A nanobody against the ribonuclease P protein component

The target is the ribonuclease P protein component from Desulfobotulus.

Target sequence: MQGFFTKGDRLRKRGAFVKLSKTGTKVHSRYFLALFSGNAFSRPRVGITASRKVGNAVKRNRIKRLVREYFRTCGKMQVTGCLDIHVIAKREVVDQTSDRIFSSLQDLFEKIERRSGDLSA

Starting nanobody sequence: QVQLVESGGGLVQPGGSLRLSCAASGFLIRYADMTWVRQAPGKGPEWIAVIDVDGTITRTDSTKGRFTISRDNAKNTLYLQMTSLKPEDTALYYCAKLDTDTDEISYRGPGTQVTVSS

This is the structural model for those sequences.
């Protein structure tokens, strides 16, 4: 599933992101932090935050595009559960190559799957 | 599920050569920093070489250039080519995937035994 947020989703999703930050499980990779928890839907859902710390609008949009691309092609296959996942870019992601970003995302989604397996045992 | 399975070990005479293989599944080696580690009887683990996602290789000095790490991204397989083997190279050899954040081993295989003896 492609994890796109429309304008309406962005407004409706603010409360979900606050809830994840308070109650979700946290994992780290070199360039990203993720917060996640189980959802009541039939599929994983992904939101992405890239703050002004990661650069101007062009750089932030590139990071969001790469995270969405990774999720679509690899990341959704790494997670078996129905999870709400919030991916947050770290400052260190600035100007990194696509391969380095994907390497960090592979690690991130691997940790999500490992931790979700521990919780649902 | 992440899995690493080594093969290619065995008994070899001093001066011989071996190529170890590490088949990976559950992740793409092309997006991972990978390493070979050995553990000799009665000793702690000793890292041998790292290949990062850019293809940059870092080696330990202790093997004096006799061991070469490489990978085949299409086969999702890591290799260690060993030459001029010595009795002190006798050890369990395992491959490992490194965590991008901490550089610690996040997953390793069970290893393959290399025994160098006349």
């Amino acid at each position: 599933m492609q994890g796109f947020f429309t304008k309406g989703d962005r407004l409706r999703k603010r409360g979900a992101f606050v809830k994840l930050s308070k109650t979700g499980t946290k994992v780290h990779s070199r360039y990203f932090l993720a917060l996640f928890s189980g959802n009541a839907f039939s599929r994983p859902r992904v939101g992405i935050t890239a703050s002004r710390k990661v650069g101007n609008a062009v750089k932030r949009n590139r990071i969001k595009r790469l995270v969405r691309e990774y999720f679509r092609t690899c990341g959704k296959m790494q997670v078996t559960g129905c999870l709400d996942i919030h991916v947050i870019a770290k400052r260190e992601v600035v100007d990194q190559t696509s391969d380095r970003i994907f390497s960090s995302l592979q690690d991130l989604f691997e940790k999500i799957e490992r931790r979700s397996g521990d919780l649902s045992a | 599920q992440v899995q690493l399975v080594e093969s290619g070990g065995g008994l070899v005479q001093p001066g011989g050569s071996l190529r170890l293989s590490c088949a990976a599944s559950g992740f793409l080696i092309r997006y991972a920093d990978m390493t070979w580690v050995r553990q000799a009887p009665g000793k702690g683990p000793e890292w041998i070489a790292v290949i990062d996602v850019d293809g940059t290789i870092t080696r330990t000095d202790s093997t004096k250039g006799r061991f070469t790490i490489s990978r085949d991204n299409a086969k999702n397989t890591l290799y260690l080519q060993m030459t001029s083997l010595k009795p002190e190279d006798t050890a369990l050899y395992y491959c490992a995937k490194l965590d991008t954040d901490t550089d610690e081993i996040s997953y390793r295989g069970p290893g393959t035994q290399v025994t160098v003896s006349s």

All structures and outcomes here are computed predictions rather than measurements, and real binding may differ.

The first step, p.Val53Tyr in CDR2 (numbering is sequential along each chain), is predicted to bind more weakly than the starting design. Val53 packs against the target's Arg100, whereas the tyrosine variant cannot be placed on the target with confidence. The ring may be too bulky here. The starting design remains the template, the best design so far, on which each step builds.

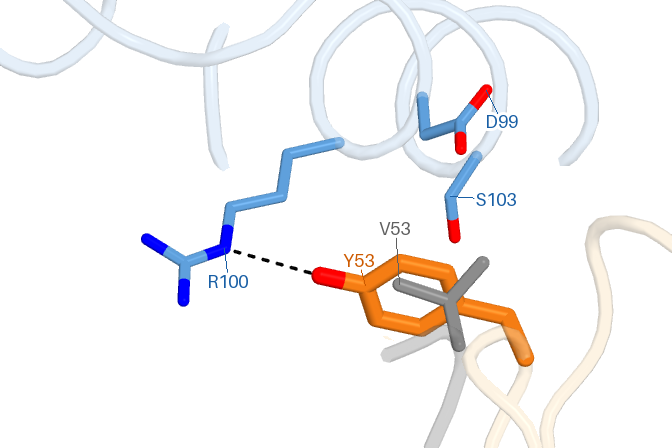
The site of p.Val53Tyr, with the old side chain in gray, the new one in orange and target Asp99, Arg100 and Ser103 in blue. These views use one predicted model apiece and draw its polar contacts as dashes; the text follows the consensus of the predictions, so the two can differ.

Pairing p.Asp54Gly in CDR2 with p.Lys97Val in CDR3 gives a variant predicted to bind more weakly. In the template, Asp54 forms a salt bridge with target Arg100, and Lys97 with target Asp107 and Glu110. The variant has no reliable pose. Loss of complementary charge is a likely cause, though neither substitution can be blamed alone.

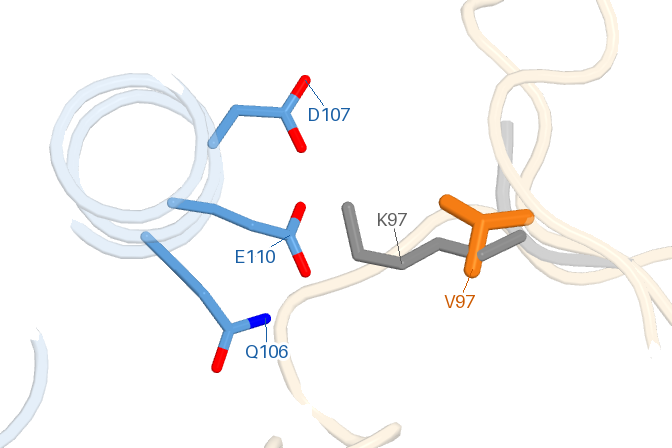
The p.Lys97Val substitution, laid onto the template's pose, with target Gln106, Asp107 and Glu110.

With p.Leu98Ile in CDR3, the nanobody is predicted to bind about as tightly as before. Leucine and its isomer both only graze target Asp107, so the position of the branch seems to matter little. The template keeps leucine.

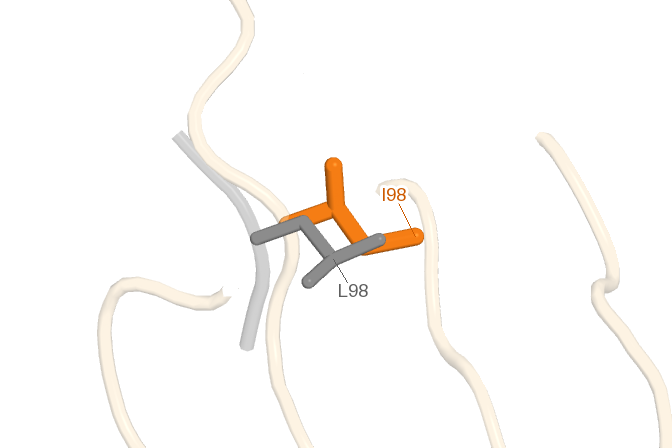
The site of p.Leu98Ile, with no target residue near enough to be drawn.

The CDR1 variant p.Tyr31Gln is predicted to bind more weakly. The binder's Tyr31 rests against Phe102 and Ser103 on a target helix and makes a backbone hydrogen bond to Ser103. With glutamine, no dependable complex emerges, perhaps because a flexible polar amide is a poor packing partner for phenylalanine.

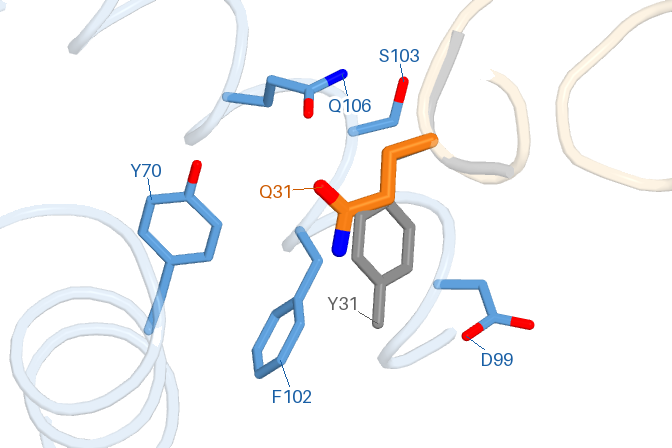
The p.Tyr31Gln substitution, laid onto the template's pose, with target Tyr70, Asp99, Phe102, Ser103 and Gln106.

One residue along CDR1, p.Ala32Leu yields a design predicted to bind more weakly. Alanine just brushes target Ser103 and Gln106, and leucine leaves the binding mode uncertain. There may be little room here for a larger side chain.

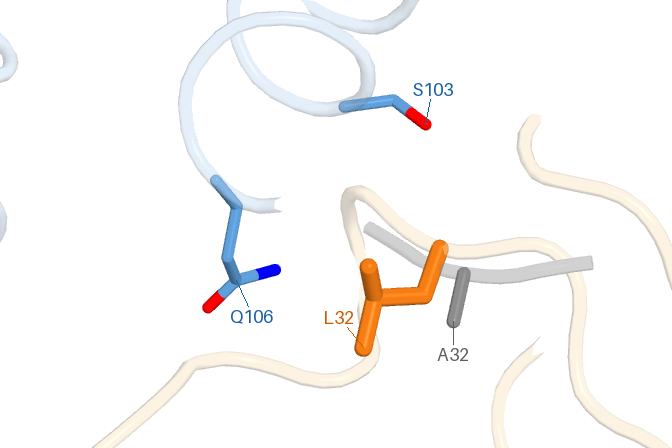
The site of p.Ala32Leu beside target Ser103 and Gln106.

Carrying p.Val53Ser in CDR2, the nanobody is predicted to bind more weakly. Where valine leaned on target Arg100, the serine variant has no settled position. A small polar side chain is probably less able to cover the hydrocarbon part of an arginine.

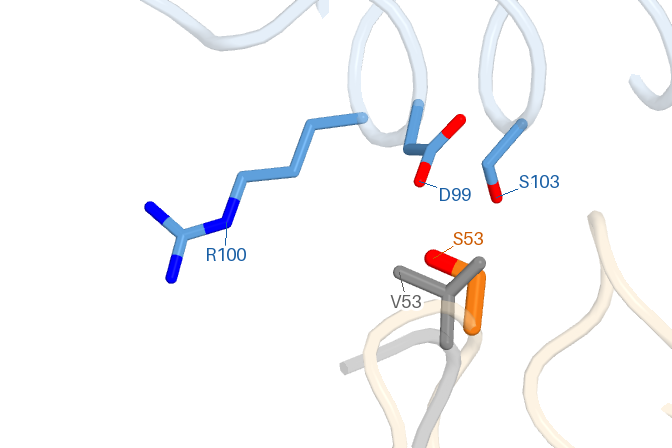
The site of p.Val53Ser with target Asp99, Arg100 and Ser103.

Its CDR2 neighbour changes in p.Asp54Trp, and the result is predicted to bind more weakly. A large neutral ring replaces the carboxylate that paired with target Arg100, and the complex is no longer modelled with confidence. Lost charge, added bulk or both could be responsible.

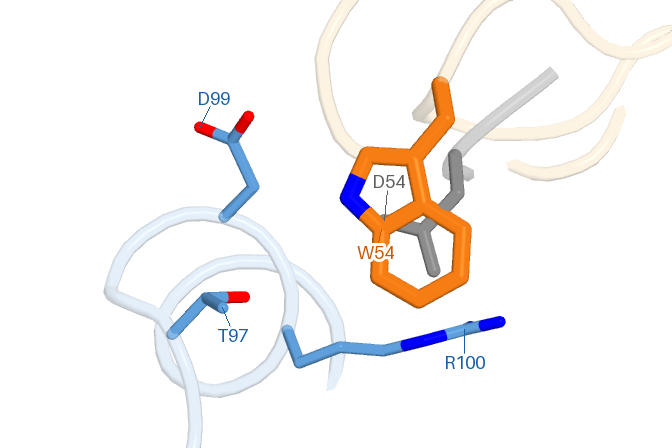
The site of p.Asp54Trp with target Thr97, Asp99 and Arg100.

The p.Val53Gln variant is predicted to bind more weakly, and it too lacks a trustworthy pose. Taken with tyrosine and serine, this suggests that the packing against target Arg100 is best served by a compact nonpolar side chain.

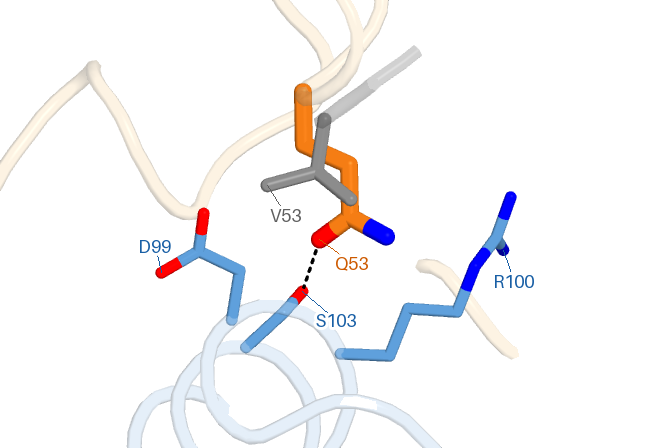
The site of p.Val53Gln with target Asp99, Arg100 and Ser103.

Back in CDR1, p.Tyr31Ala gives a nanobody predicted to bind more weakly. The ring that lay against target Phe102 and Ser103 is gone, and the variant's placement is doubtful. Alanine could in principle keep the backbone hydrogen bond, so the side chain's packing probably matters in its own right.

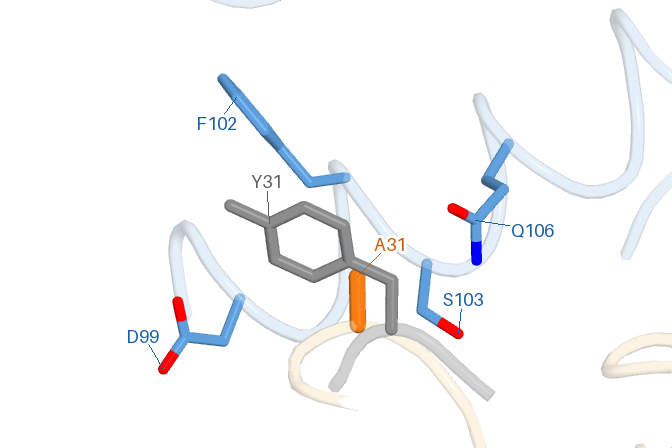
The site of p.Tyr31Ala with target Asp99, Phe102, Ser103 and Gln106.

After p.Asp52Glu in CDR2, the design is predicted to bind more weakly. Asp52 forms a salt bridge with target Arg100, and although glutamate keeps the charge, no convincing pose results. The extra methylene may put the carboxylate where it fits poorly.

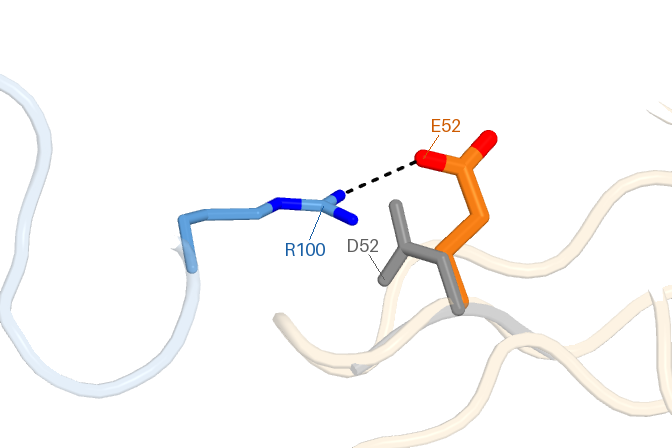
The site of p.Asp52Glu beside target Arg100.

The CDR3 variant p.Asp101Thr is predicted to bind much as the template does. Aspartate packs against target Ser29, while threonine instead hydrogen-bonds to the backbone of target Arg30. The binder's Thr100 loses its own bond to that backbone, so gain and loss may cancel. The substitution is not kept.

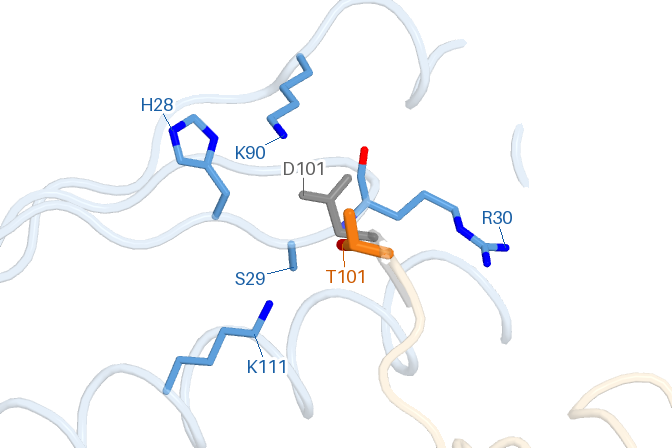
The site of p.Asp101Thr with target His28, Ser29, Arg30, Lys90 and Lys111.

In CDR1, p.Phe27Tyr leaves predicted binding essentially unchanged. Either ring lies against target Gln106, and the added hydroxyl finds no new partner. The starting design is still the template.

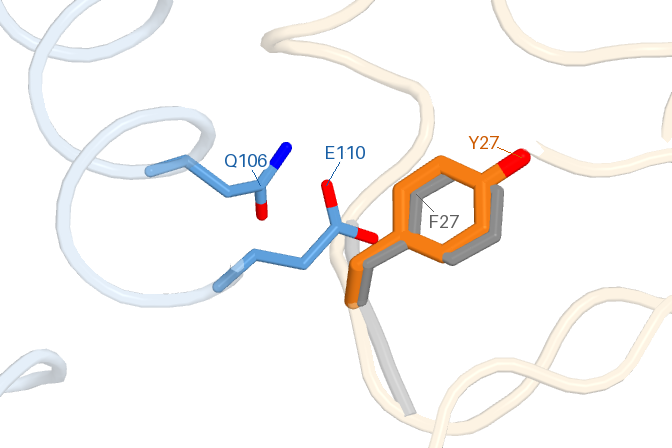
The site of p.Phe27Tyr with target Gln106 and Glu110.

With p.Asp54Glu in CDR2, the nanobody is predicted to bind more tightly. Glutamate keeps the salt bridge to target Arg100 and adds a hydrogen bond to target Thr97. Elsewhere, the binder's Tyr31 gains packing and a backbone hydrogen bond with target Gln106. The longer acid plausibly reaches the target more comfortably while preserving the charge that glycine and tryptophan lack. This variant becomes the template.

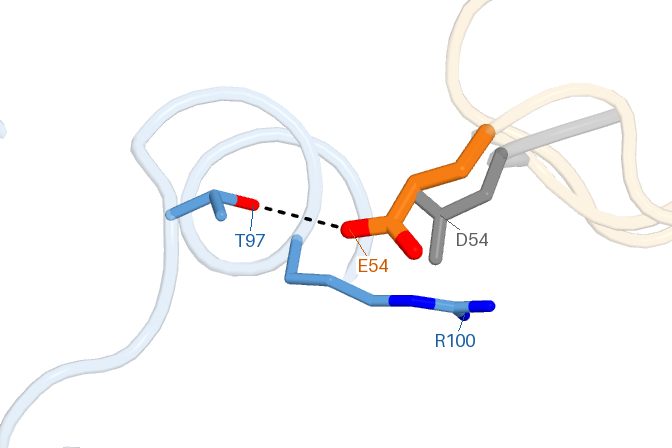
The site of p.Asp54Glu with target Thr97 and Arg100.

The next step combines p.Thr100Phe and p.Asp101Ser in CDR3, and the product is predicted to bind more weakly. The template's Thr100 hydrogen-bonds with target Arg30 and Asp107 and packs against the latter. Its Asp101 touches target Ser29 and now also forms a salt bridge with target Lys90. The variant cannot be positioned reliably. Exchanging a small hydroxyl-bearing residue for a phenyl ring could disrupt this network, but the step does not separate the two substitutions, and both are dropped.

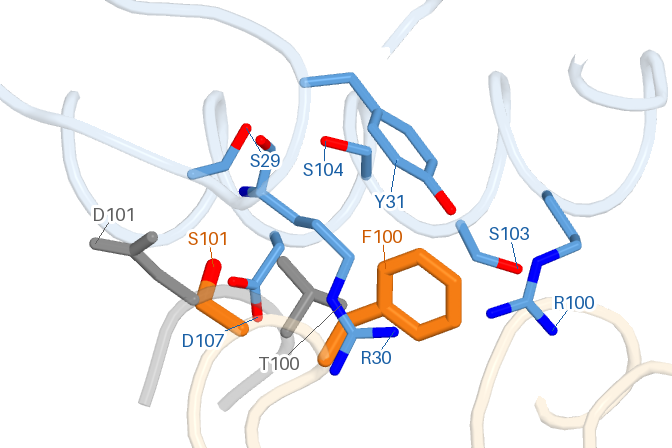
The sites of p.Thr100Phe and p.Asp101Ser with target residues including Ser29, Arg30, Ser103 and Asp107.

Together, p.Tyr31Leu in CDR1 and p.Asp101Ser in CDR3 give a design predicted to bind more tightly. Leu31 retains the packing on target Phe102 and Ser103 and the backbone bond to Ser103, but gives up the contacts with Gln106. Ser101 stays against target Ser29 without the salt bridge to Lys90. The binder's Val53 also loses its packing on target Arg100, and Glu54 its bond to target Thr97. Leucine may supply the hydrophobic bulk that glutamine and alanine lack, yet these losses do not explain the gain, and neither substitution can take sole credit. Both enter the template.

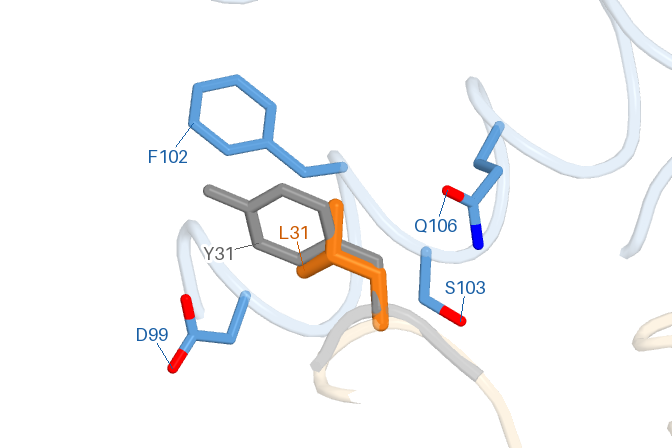
The site of p.Tyr31Leu with target Asp99, Phe102, Ser103 and Gln106.

The CDR3 variant p.Asp103Asn is predicted to bind more tightly. Neither residue makes a lasting contact with the target, so direct interactions offer no explanation. Removing a negative charge might alter the loop's conformation or its longer-range electrostatics. Asn103 is carried forward.

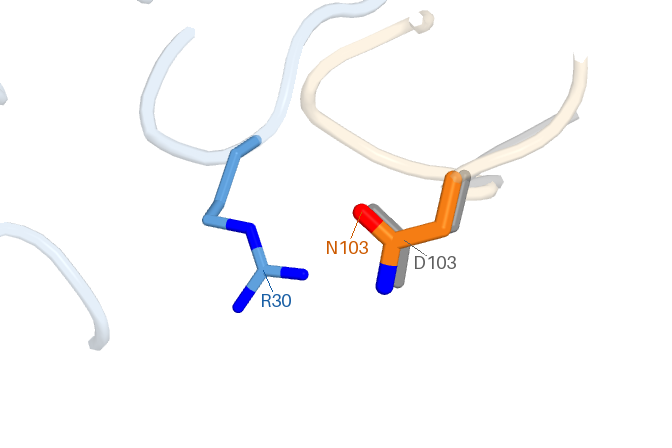
The site of p.Asp103Asn with target Arg30.

Reversing a CDR2 charge with p.Asp52Arg produces a nanobody predicted to bind more tightly. In this template Asp52 has only a glancing contact with target Arg100 instead of its original salt bridge, and arginine's contact is just as light. Meanwhile the binder's Val53 regains its packing on target Arg100, and its Thr100 settles against target Ser103. The benefit therefore seems indirect, and it may depend on the salt bridge having already lapsed, which was not the case when glutamate was tried. Arg52 joins the template.

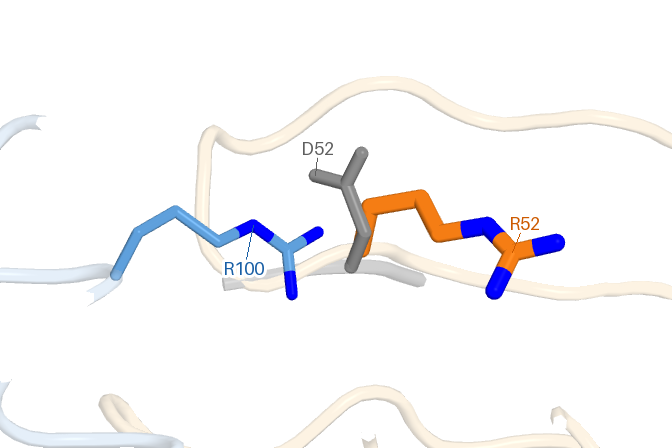
The site of p.Asp52Arg beside target Arg100.

Applied to this template, p.Val53Tyr gives a variant predicted to bind more weakly. Valine packs against target Asp99 and Arg100, and tyrosine extends that contact to Ser103. The binder's Lys97 and Tyr107 gain packing on target Glu110, and its Ser106 gains a backbone hydrogen bond to target Arg114. However, the binder's Asp33 and Glu54 lose their salt bridges to target Arg100, and Thr100 loses its bond to the backbone of target Arg30. The ring appears to shift the interface, trading valuable polar interactions for less useful contacts. Valine stays.

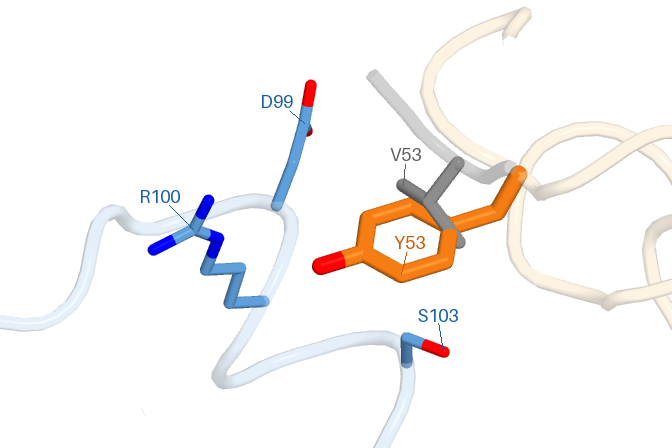
The site of p.Val53Tyr with target Asp99, Arg100 and Ser103.

The best design overall carries p.Tyr31Leu, p.Asp52Arg, p.Asp54Glu, p.Asp101Ser and p.Asp103Asn. It is predicted to bind far more tightly than the starting nanobody, and its interface is modelled with moderate confidence.

Final nanobody sequence: QVQLVESGGGLVQPGGSLRLSCAASGFLIRLADMTWVRQAPGKGPEWIAVIRVEGTITRTDSTKGRFTISRDNAKNTLYLQMTSLKPEDTALYYCAKLDTSTNEISYRGPGTQVTVSS

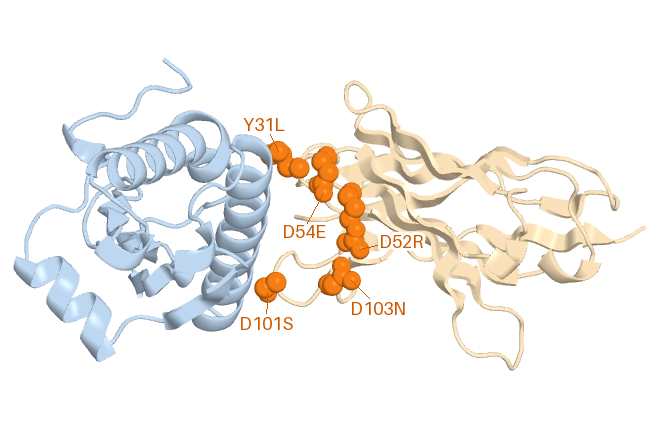
The whole final complex, with the target in pale blue, the binder in pale orange and the side chains that differ from the start as orange spheres.

The predictions favor a binder that matches the charges along the target's helical surface from Asp99 to Lys111 and packs closely between them. Acidic residues at binder positions 33 and 54 engage target Arg100, with glutamate preferred at 54 and a compact nonpolar valine beside it at 53. The binder's Arg30 pairs with target Asp99, its Lys97 with target Asp107 and Glu110, and its Asp99 with target Lys111, although none of these three is tested alone. Binder position 31 suits a sizeable hydrophobic side chain against target Phe102 and Ser103, and position 27 accepts phenylalanine or tyrosine against target Gln106. The binder's Thr100 supplies hydrogen bonds to target Asp107 and the Arg30 backbone.

At the margins, the predictions favor arginine at binder position 52 and asparagine at 103 in the later templates, and serine at 101 in company with Leu31, for reasons the contacts leave unclear. They disfavor bulky or polar residues at 53, tiny or polar aliphatic ones at 31, leucine at 32, glutamate at 52 in the starting design, and changes that strip away the acid at 54. Replacing Lys97 or Thr100 with a hydrophobic residue also looks risky, though that evidence comes only from paired substitutions.